The surface this nanobody covered was a helical face of a Sel1 repeat-containing protein from Lonepinella koalarum, where aromatic and aliphatic side chains lay among polar and charged ones. All structures and binding outcomes here were computational predictions, and none was measured.

Target sequence: MLKKLLLVTMIGLSFSISIYANEIDDLMVKAEQGDEQALFDLALKYYHGDGVKQAYKQATYWYQQAAEQGVRN

Starting nanobody: QVQLVESGGGLVQPGGSLRLSCAASGSNFRRIISGWYRQAPGKQRELVAHIFDDGGTNYADSVKGRFTISRDNAKNTVYLQMNSLKPEDTAVYYCNELSVPEGVPISDPKGRYSSWGQGTQVTVSS

Modelled complex:
Amino acid sequence: MLKKLLLVTMIGLSFSISIYANEIDDLMVKAEQGDEQALFDLALKYYHGDGVKQAYKQATYWYQQAAEQGVRN
Amino acid sequence: QVQLVESGGGLVQPGGSLRLSCAASGSNFRRIISGWYRQAPGKQRELVAHIFDDGGTNYADSVKGRFTISRDNAKNTVYLQMNSLKPEDTAVYYCNELSVPEGVPISDPKGRYSSWGQGTQVTVSS
Repeated sequence: MLKKLLLVTMIGLSFSISIYANEIDDLMVKAEQGDEQALFDLALKYYHGDGVKQAYKQATYWYQQAAEQGVRN
Repeated sequence: QVQLVESGGGLVQPGGSLRLSCAASGSNFRRIISGWYRQAPGKQRELVAHIFDDGGTNYADSVKGRFTISRDNAKNTVYLQMNSLKPEDTAVYYCNELSVPEGVPISDPKGRYSSWGQGTQVTVSS
């Protein structure tokens, strides 16, 4: 019973980690293609340190790309 | 809906100073990221400075030590103090803000808005 519970927990944790990493990777792909909402999302991820190390410089970079994309559109 | 109005631009001599203001109209919103951009004729719009809602700041290298971004939350106004102005600072200056309505999570993409002002001209010339 305990070993089955540990296995399910470890699988669940691994699945959560995989989904989280894919979210950042998916955002990066969309952001590099100029998707305005993905650019905003990346900026906020860096501002809050959500899935990445918190960094104002990176948050500024991605927000700048989003703000400039809105002007072109 | 947030509307942004810049003011304080003008003609100054090299070495002079100007203070730009960006007043946000509207109520019941949280200002997450505020900033100043500038665009010289024939060039792309470029970042000048950002201020975040926690007070963190970031500056373009070309303006560090000369420009200061600040915020007065009671007036819903963001300022750019520009000192030691140079001819290469000549541009239209735009303010920009990322905001969300009060009570709306920042993670909700439908609730957040990026707004631009109409711009104010700064000319640094002898």

Numbering runs sequentially along each chain, with no antibody scheme applied. At the start, the binder's CDR2 lay against the target's Tyr47, Tyr56, Ala59 and Thr60, while CDR3 covered Gln37, Phe40, Asp41, Leu44 and Tyr63. Framework residues reached the target's Gln64, Ala67 and Val71. Each candidate was built from, and compared with, the best design so far, called the parent.

## Candidate 1: F52N/D53Q

With F52N/D53Q in place, the binder's hold was predicted to loosen. In the parent's CDR2, Phe52 rested against the target's Tyr47, Tyr56 and Ala59, and Asp53 hydrogen-bonded to Tyr47. The candidate had no reliable modelled position on the target, so its contacts could not be read. Replacing a ring with a small polar amide plausibly hurt in such aromatic surroundings, though the mutations were not separated.

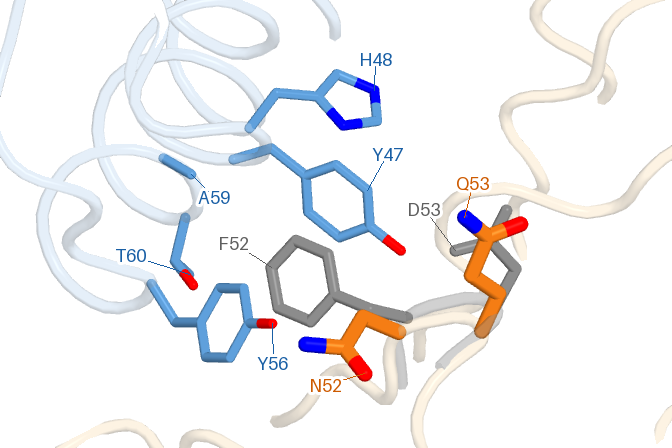
F52N/D53Q near the target's Tyr47, Tyr56 and Ala59, with old side chains in gray, new ones in orange and target residues in blue. In every panel, a dashed line is a polar contact in that particular model; the text goes by what most predictions agree on, which may be fewer bonds.

## Candidate 2: D53S

For D53S, the computed binding call was about the same as the parent's. Ser53 preserved the hydrogen bond to the target's Tyr47, though with less surface contact, suggesting that the negative charge was dispensable. Elsewhere, the binder's Arg112 gained a hydrogen bond to the backbone of the target's Gln37 and slipped off Leu44. The parent stayed.

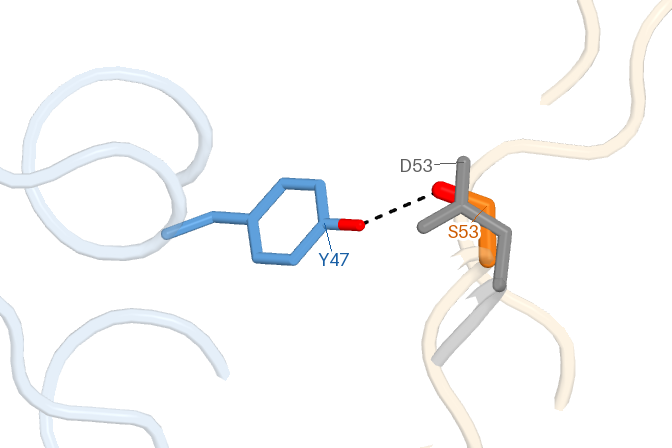
D53S beside the target's Tyr47.

## Candidate 3: D53S/S114T

D53S/S114T amounted to a neutral change in predicted binding. Ser53 again bonded to the target's Tyr47. In CDR3, Ser114 had touched the target's Phe40 and hydrogen-bonded to Tyr63, whereas Thr114 leaned on both rings without that bond. The extra methyl group may have roughly repaid the loss. Neither mutation was kept.

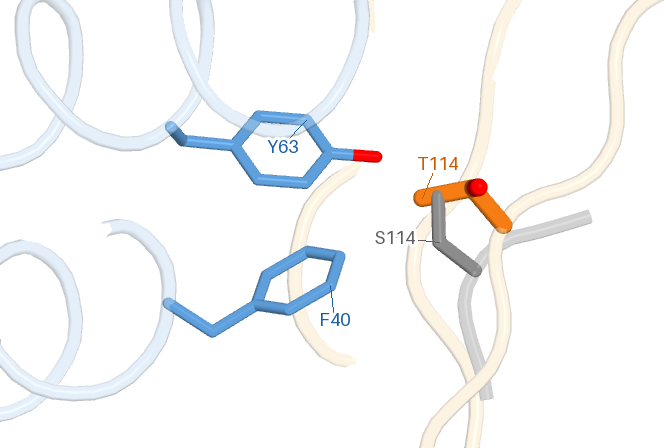
S114T with the target's Phe40 and Tyr63.

## Candidate 4: R112Y

R112Y likely made a looser binder than the parent, according to the prediction. Arg112 in CDR3 had formed a salt bridge with the target's Asp41, hydrogen-bonded to Gln37 and lain against Leu44. No dependable binding mode emerged with tyrosine, which probably could not replace arginine's flexible reach and positive charge. It was dropped.

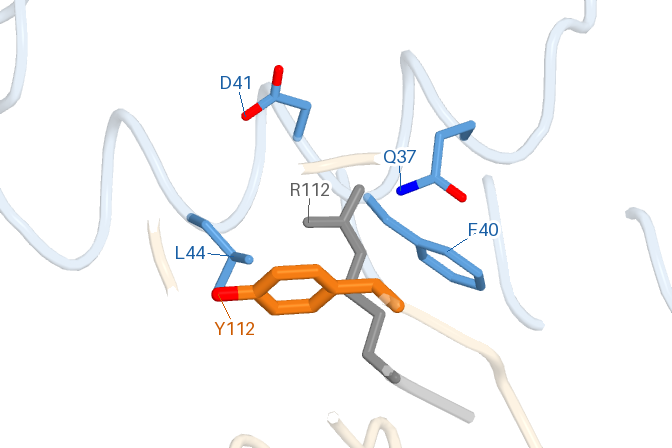
R112Y near the target's Gln37, Phe40, Asp41 and Leu44.

## Candidate 5: N96S/R112L

Given N96S/R112L, the modelled grip weakened. Asn96 in CDR3 had touched and hydrogen-bonded to the target's Tyr63, and the shorter serine might not reach as well. Leucine at 112 had no way to pair with the target's Asp41. The complex was too uncertain to inspect, and either mutation could have contributed. The parent was unchanged.

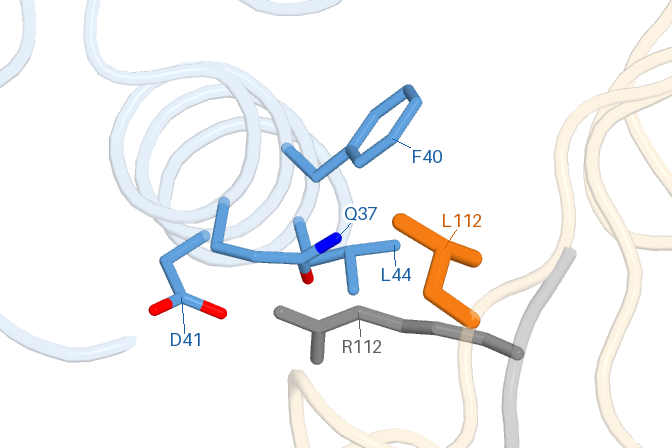
R112L laid onto the parent's pose, near the target's Gln37, Phe40, Asp41 and Leu44.

## Candidate 6: F52L/D53V

The call on F52L/D53V was weaker predicted binding. Leu52 stayed hydrophobic but lacked the flat ring that had met the target's Tyr47, Tyr56 and Ala59, and the Val53 side chain could not hydrogen-bond to Tyr47. With no trustworthy pose, these remained chemical inferences. The pair was discarded.

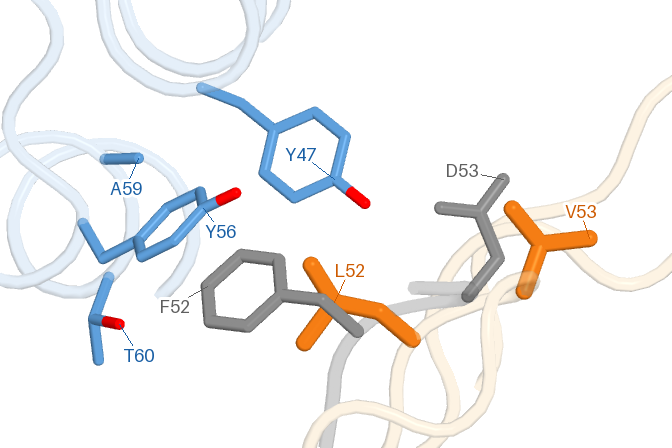
F52L/D53V among the target's Tyr47, Tyr56, Ala59 and Thr60.

## Candidate 7: S114V

S114V came out as a predicted improvement. Val114 gave up serine's hydrogen bond to the target's Tyr63, kept the contact with Phe40 and added one with Ala67. The binder's Arg112 also shifted from Leu44 onto Phe40. Valine is shaped like threonine with a methyl in place of the hydroxyl, so the contrast with candidate 3 suggested that this spot preferred a fully nonpolar side chain. This became the parent.

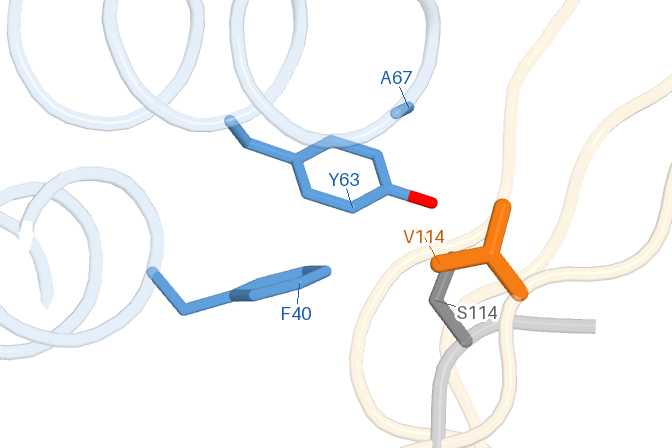
S114V with the target's Phe40, Tyr63 and Ala67.

## Candidate 8: F52P/L98F

F52P/L98F was expected to make a much looser binder. Proline removed the aromatic ring from CDR2 and would also constrain the loop's backbone. In CDR3, Leu98 had rested on the target's Tyr63 and hydrogen-bonded to it through the main chain. The candidate could not be placed reliably, so the effect of Phe98 could not be told from that of Pro52. The parent stayed.

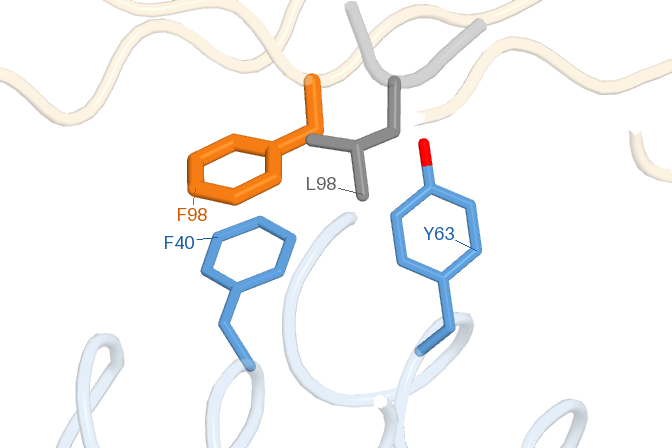
L98F near the target's Phe40 and Tyr63.

## Candidate 9: T57I/Y113H

Once T57I/Y113H was present, the predicted hold tightened. Position 57 in CDR2 only grazed the target's Tyr56, as threonine or as isoleucine, and position 113 in CDR3 made no consistent contact either way. The contacts did not explain the gain, and neither mutation could be credited alone. Both were carried forward.

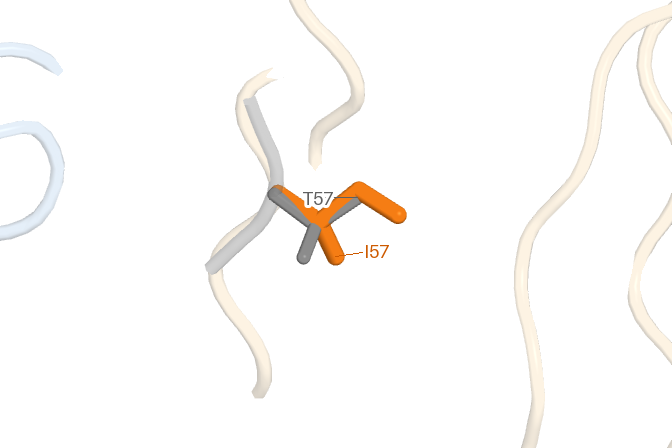
T57I, with no target residue close enough to be drawn.

## Candidate 10: E97L

Computed binding for E97L was essentially level with the parent's. Both glutamate and leucine at this CDR3 position merely brushed the target's Tyr63, which may be why losing the charge mattered little. The binder's Leu98 lost its backbone hydrogen bond to Tyr63, while framework Arg45 regained contact with the target's Val71. The mutation was not kept.

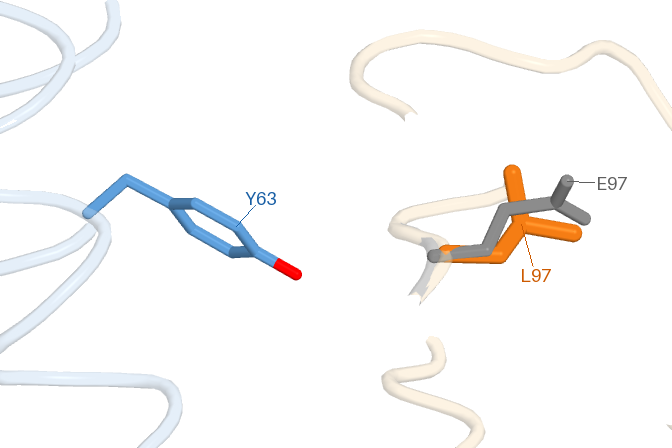
E97L near the target's Tyr63.

## Candidate 11: D54I/N58M

D54I/N58M was a setback in predicted binding. Asp54 in CDR2 had hydrogen-bonded to the target's Tyr56 and, through the backbone, to Tyr47. Ile54 still touched both rings but made neither bond. Met58 extended asparagine's contact with the target's Thr60 to include Tyr56 and Lys57. The binder's Phe52 picked up Thr60 as its Leu47 let go, and its Arg45 reached the target's Val71.

The added packing may have failed to repay the lost hydrogen bonds, although neither mutation was tested alone. The parent stayed.

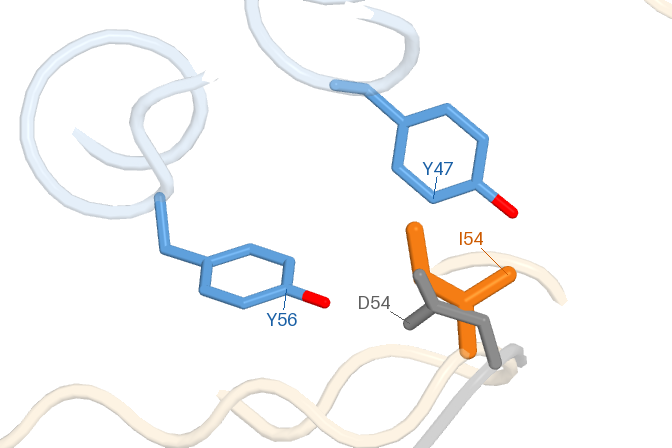
D54I with the target's Tyr47 and Tyr56.

## Candidate 12: D54V/N96Y

D54V/N96Y likely made a far looser binder, going by the model. Valine removed the carboxylate that bonded to the target's Tyr56, and tyrosine put a bulky ring where the compact Asn96 had bonded to Tyr63. Lost bonding and crowding were both plausible, but there was no credible complex in which to check. The pair was dropped.

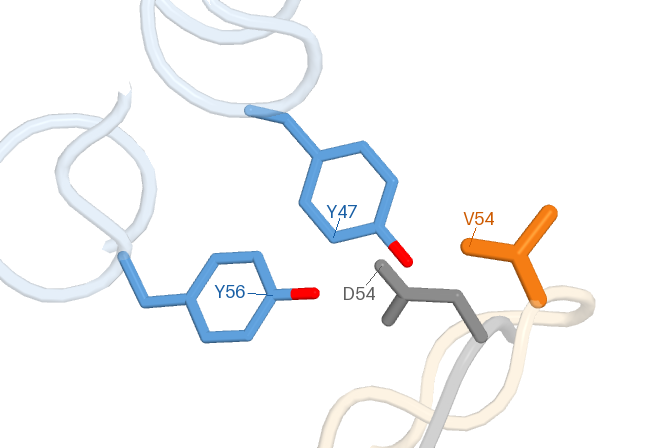
D54V near the target's Tyr47 and Tyr56.

## Candidate 13: G56A/P109I

With G56A/P109I, the predicted hold loosened sharply. The binder's Gly56 in CDR2 had only skimmed the target's Tyr56, and Pro109 in CDR3 had sat against Gln37. No settled pose was found, and such modest contacts hardly explained the loss. Glycine permits unusual backbone angles and proline restricts them, so either mutation might have disturbed a loop's shape. Neither was kept.

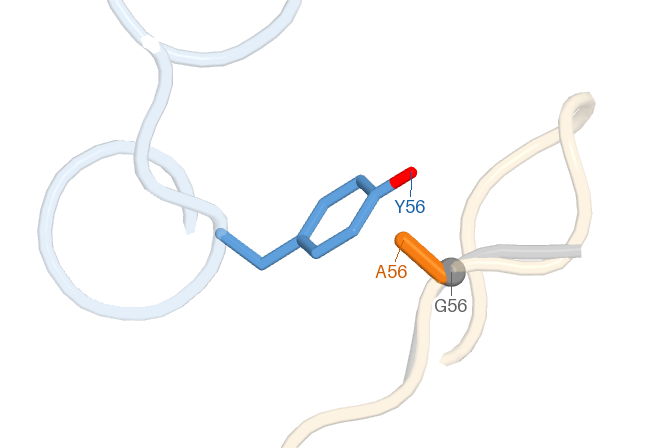
G56A laid onto the parent's pose, near the target's Tyr56.

## Candidate 14: R112H

The binding call for R112H was far weaker than the parent's in the prediction. Arg112 had been lying against the target's Phe40 while bonding to Gln37 and pairing with Asp41. Histidine is shorter and mostly uncharged at neutral pH, and it gave no convincing bound arrangement. As with tyrosine, a ring able to hydrogen-bond appeared to be no substitute for a long cation. Arginine stayed.

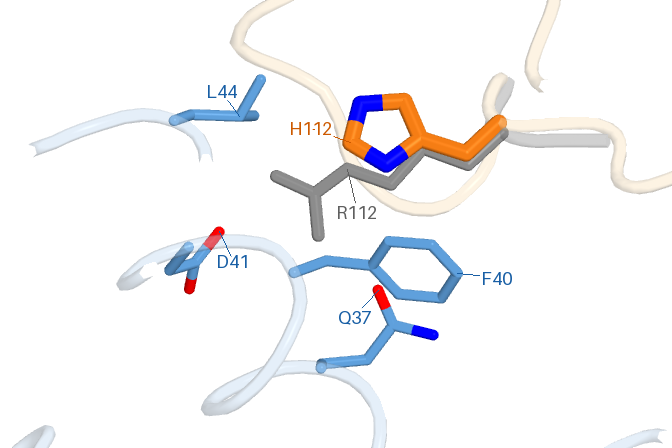
R112H laid onto the parent's pose, near the target's Gln37, Phe40, Asp41 and Leu44.

## Candidate 15: I106A/R112I

I106A/R112I added up to a large predicted setback. Alanine trimmed the CDR3 side chain that had covered the target's Leu44, and isoleucine at 112 ruled out the salt bridge to Asp41. The binder's placement was again uncertain. The result agreed with the other arginine replacements but said little about Ile106 itself. The parent was retained.

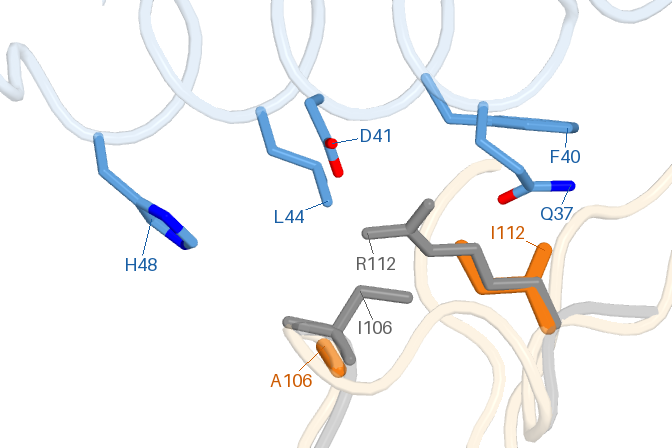
I106A/R112I laid onto the parent's pose, near the target's Gln37, Phe40, Asp41, Leu44 and His48.

## Candidate 16: F52L

F52L was predicted to make a much looser binder. Phe52 had fitted against the target's Tyr47, Tyr56 and Ala59, and with leucine the model could not dock the binder dependably. This isolated position 52 and suggested that hydrophobicity was insufficient without the ring's size and flat face. That would also account for the earlier pairs containing asparagine, leucine or proline here. Phenylalanine stayed.

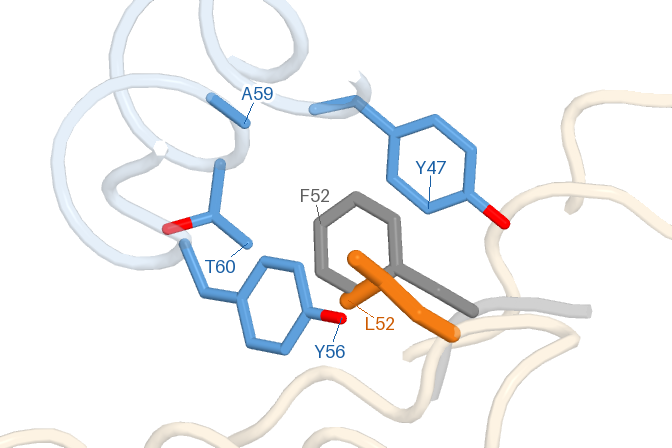
F52L among the target's Tyr47, Tyr56, Ala59 and Thr60.

## Candidate 17: D53E/S107T

When D53E/S107T was introduced, the modelled hold tightened. Glu53 lost aspartate's hydrogen bond to the target's Tyr47 and made only glancing contact with it. Position 107 in CDR3 had no regular partner on the target before or after. The contacts left the gain unexplained, though the bond from position 53 seemed expendable. The pair formed the new parent.

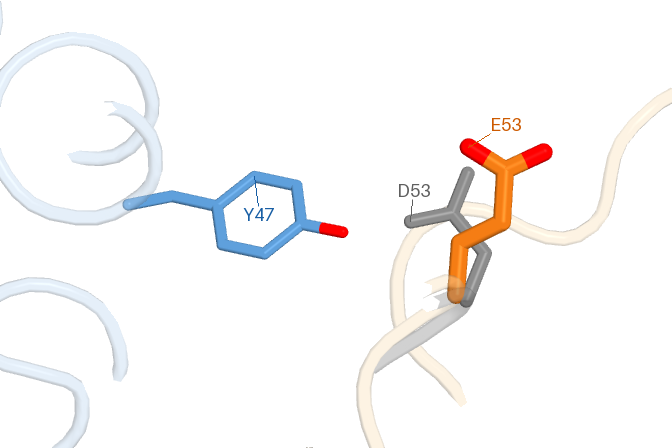
D53E near the target's Tyr47.

## Candidate 18: N58L/L98F

For N58L/L98F, the call was improved predicted binding. Leu58 kept asparagine's contacts with the target's Lys57 and Thr60 but lost the hydrogen bond to Thr60. Phe98, like leucine, lay against the target's Phe40 and Tyr63 and made the backbone bond to Tyr63. The binder's Val114 now touched Tyr63 too.

A larger ring may have filled that aromatic patch better, and leucine may have suited the carbon portions of the lysine and threonine, but the credit could not be divided. The result also pointed to F52P as the likelier trouble in candidate 8. Both mutations were kept.

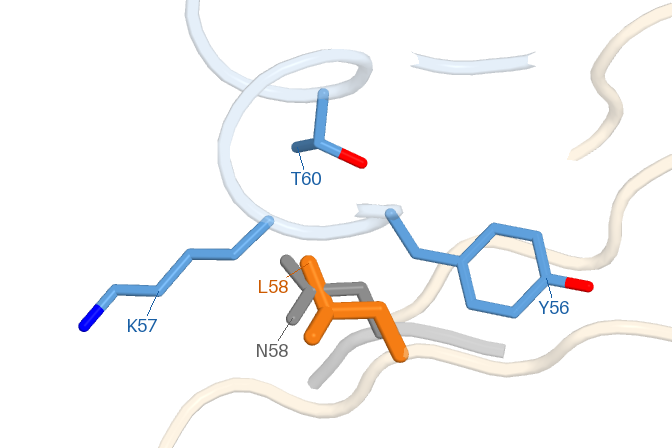
N58L with the target's Tyr56, Lys57 and Thr60.

## What the predictions favored

The best design was candidate 18, carrying D53E/T57I/N58L/L98F/S107T/Y113H/S114V. It was predicted to bind far better than the starting nanobody, with a confidently modelled interface.

Final sequence: QVQLVESGGGLVQPGGSLRLSCAASGSNFRRIISGWYRQAPGKQRELVAHIFEDGGILYADSVKGRFTISRDNAKNTVYLQMNSLKPEDTAVYYCNEFSVPEGVPITDPKGRHVSWGQGTQVTVSS

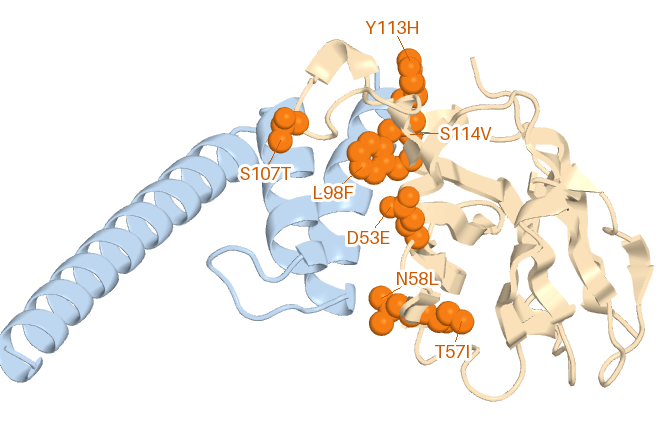
The whole final complex, with the target in pale blue, the binder in pale orange and side chains that differ from the start as orange spheres.

The predictions most clearly favored two anchors on the binder: phenylalanine at 52 against the target's Tyr47, Tyr56 and Ala59, and arginine at 112 facing Gln37, Phe40 and Asp41. Between them, the target's Phe40, Tyr63 and Ala67 favored a small, branched, nonpolar side chain at binder position 114. Phe98 on that same patch and Leu58 against the target's Lys57 and Thr60 were favored as a pair.

On less direct evidence, the predictions favored keeping the binder's Asp54 and Asn96 as compact hydrogen-bonding partners for the target's Tyr56 and Tyr63, along with Gly56, Ile106 and Pro109, all of which were changed only in pairs. Framework Tyr37, Leu47 and Trp116 also contacted the target but were never varied. Binder positions 53 and 97 looked more tolerant. The changes to avoid, by these predictions, were removing the ring at 52, removing the long positive side chain at 112, and probably trading the hydrogen bonds at 54 and 96 for hydrophobic bulk.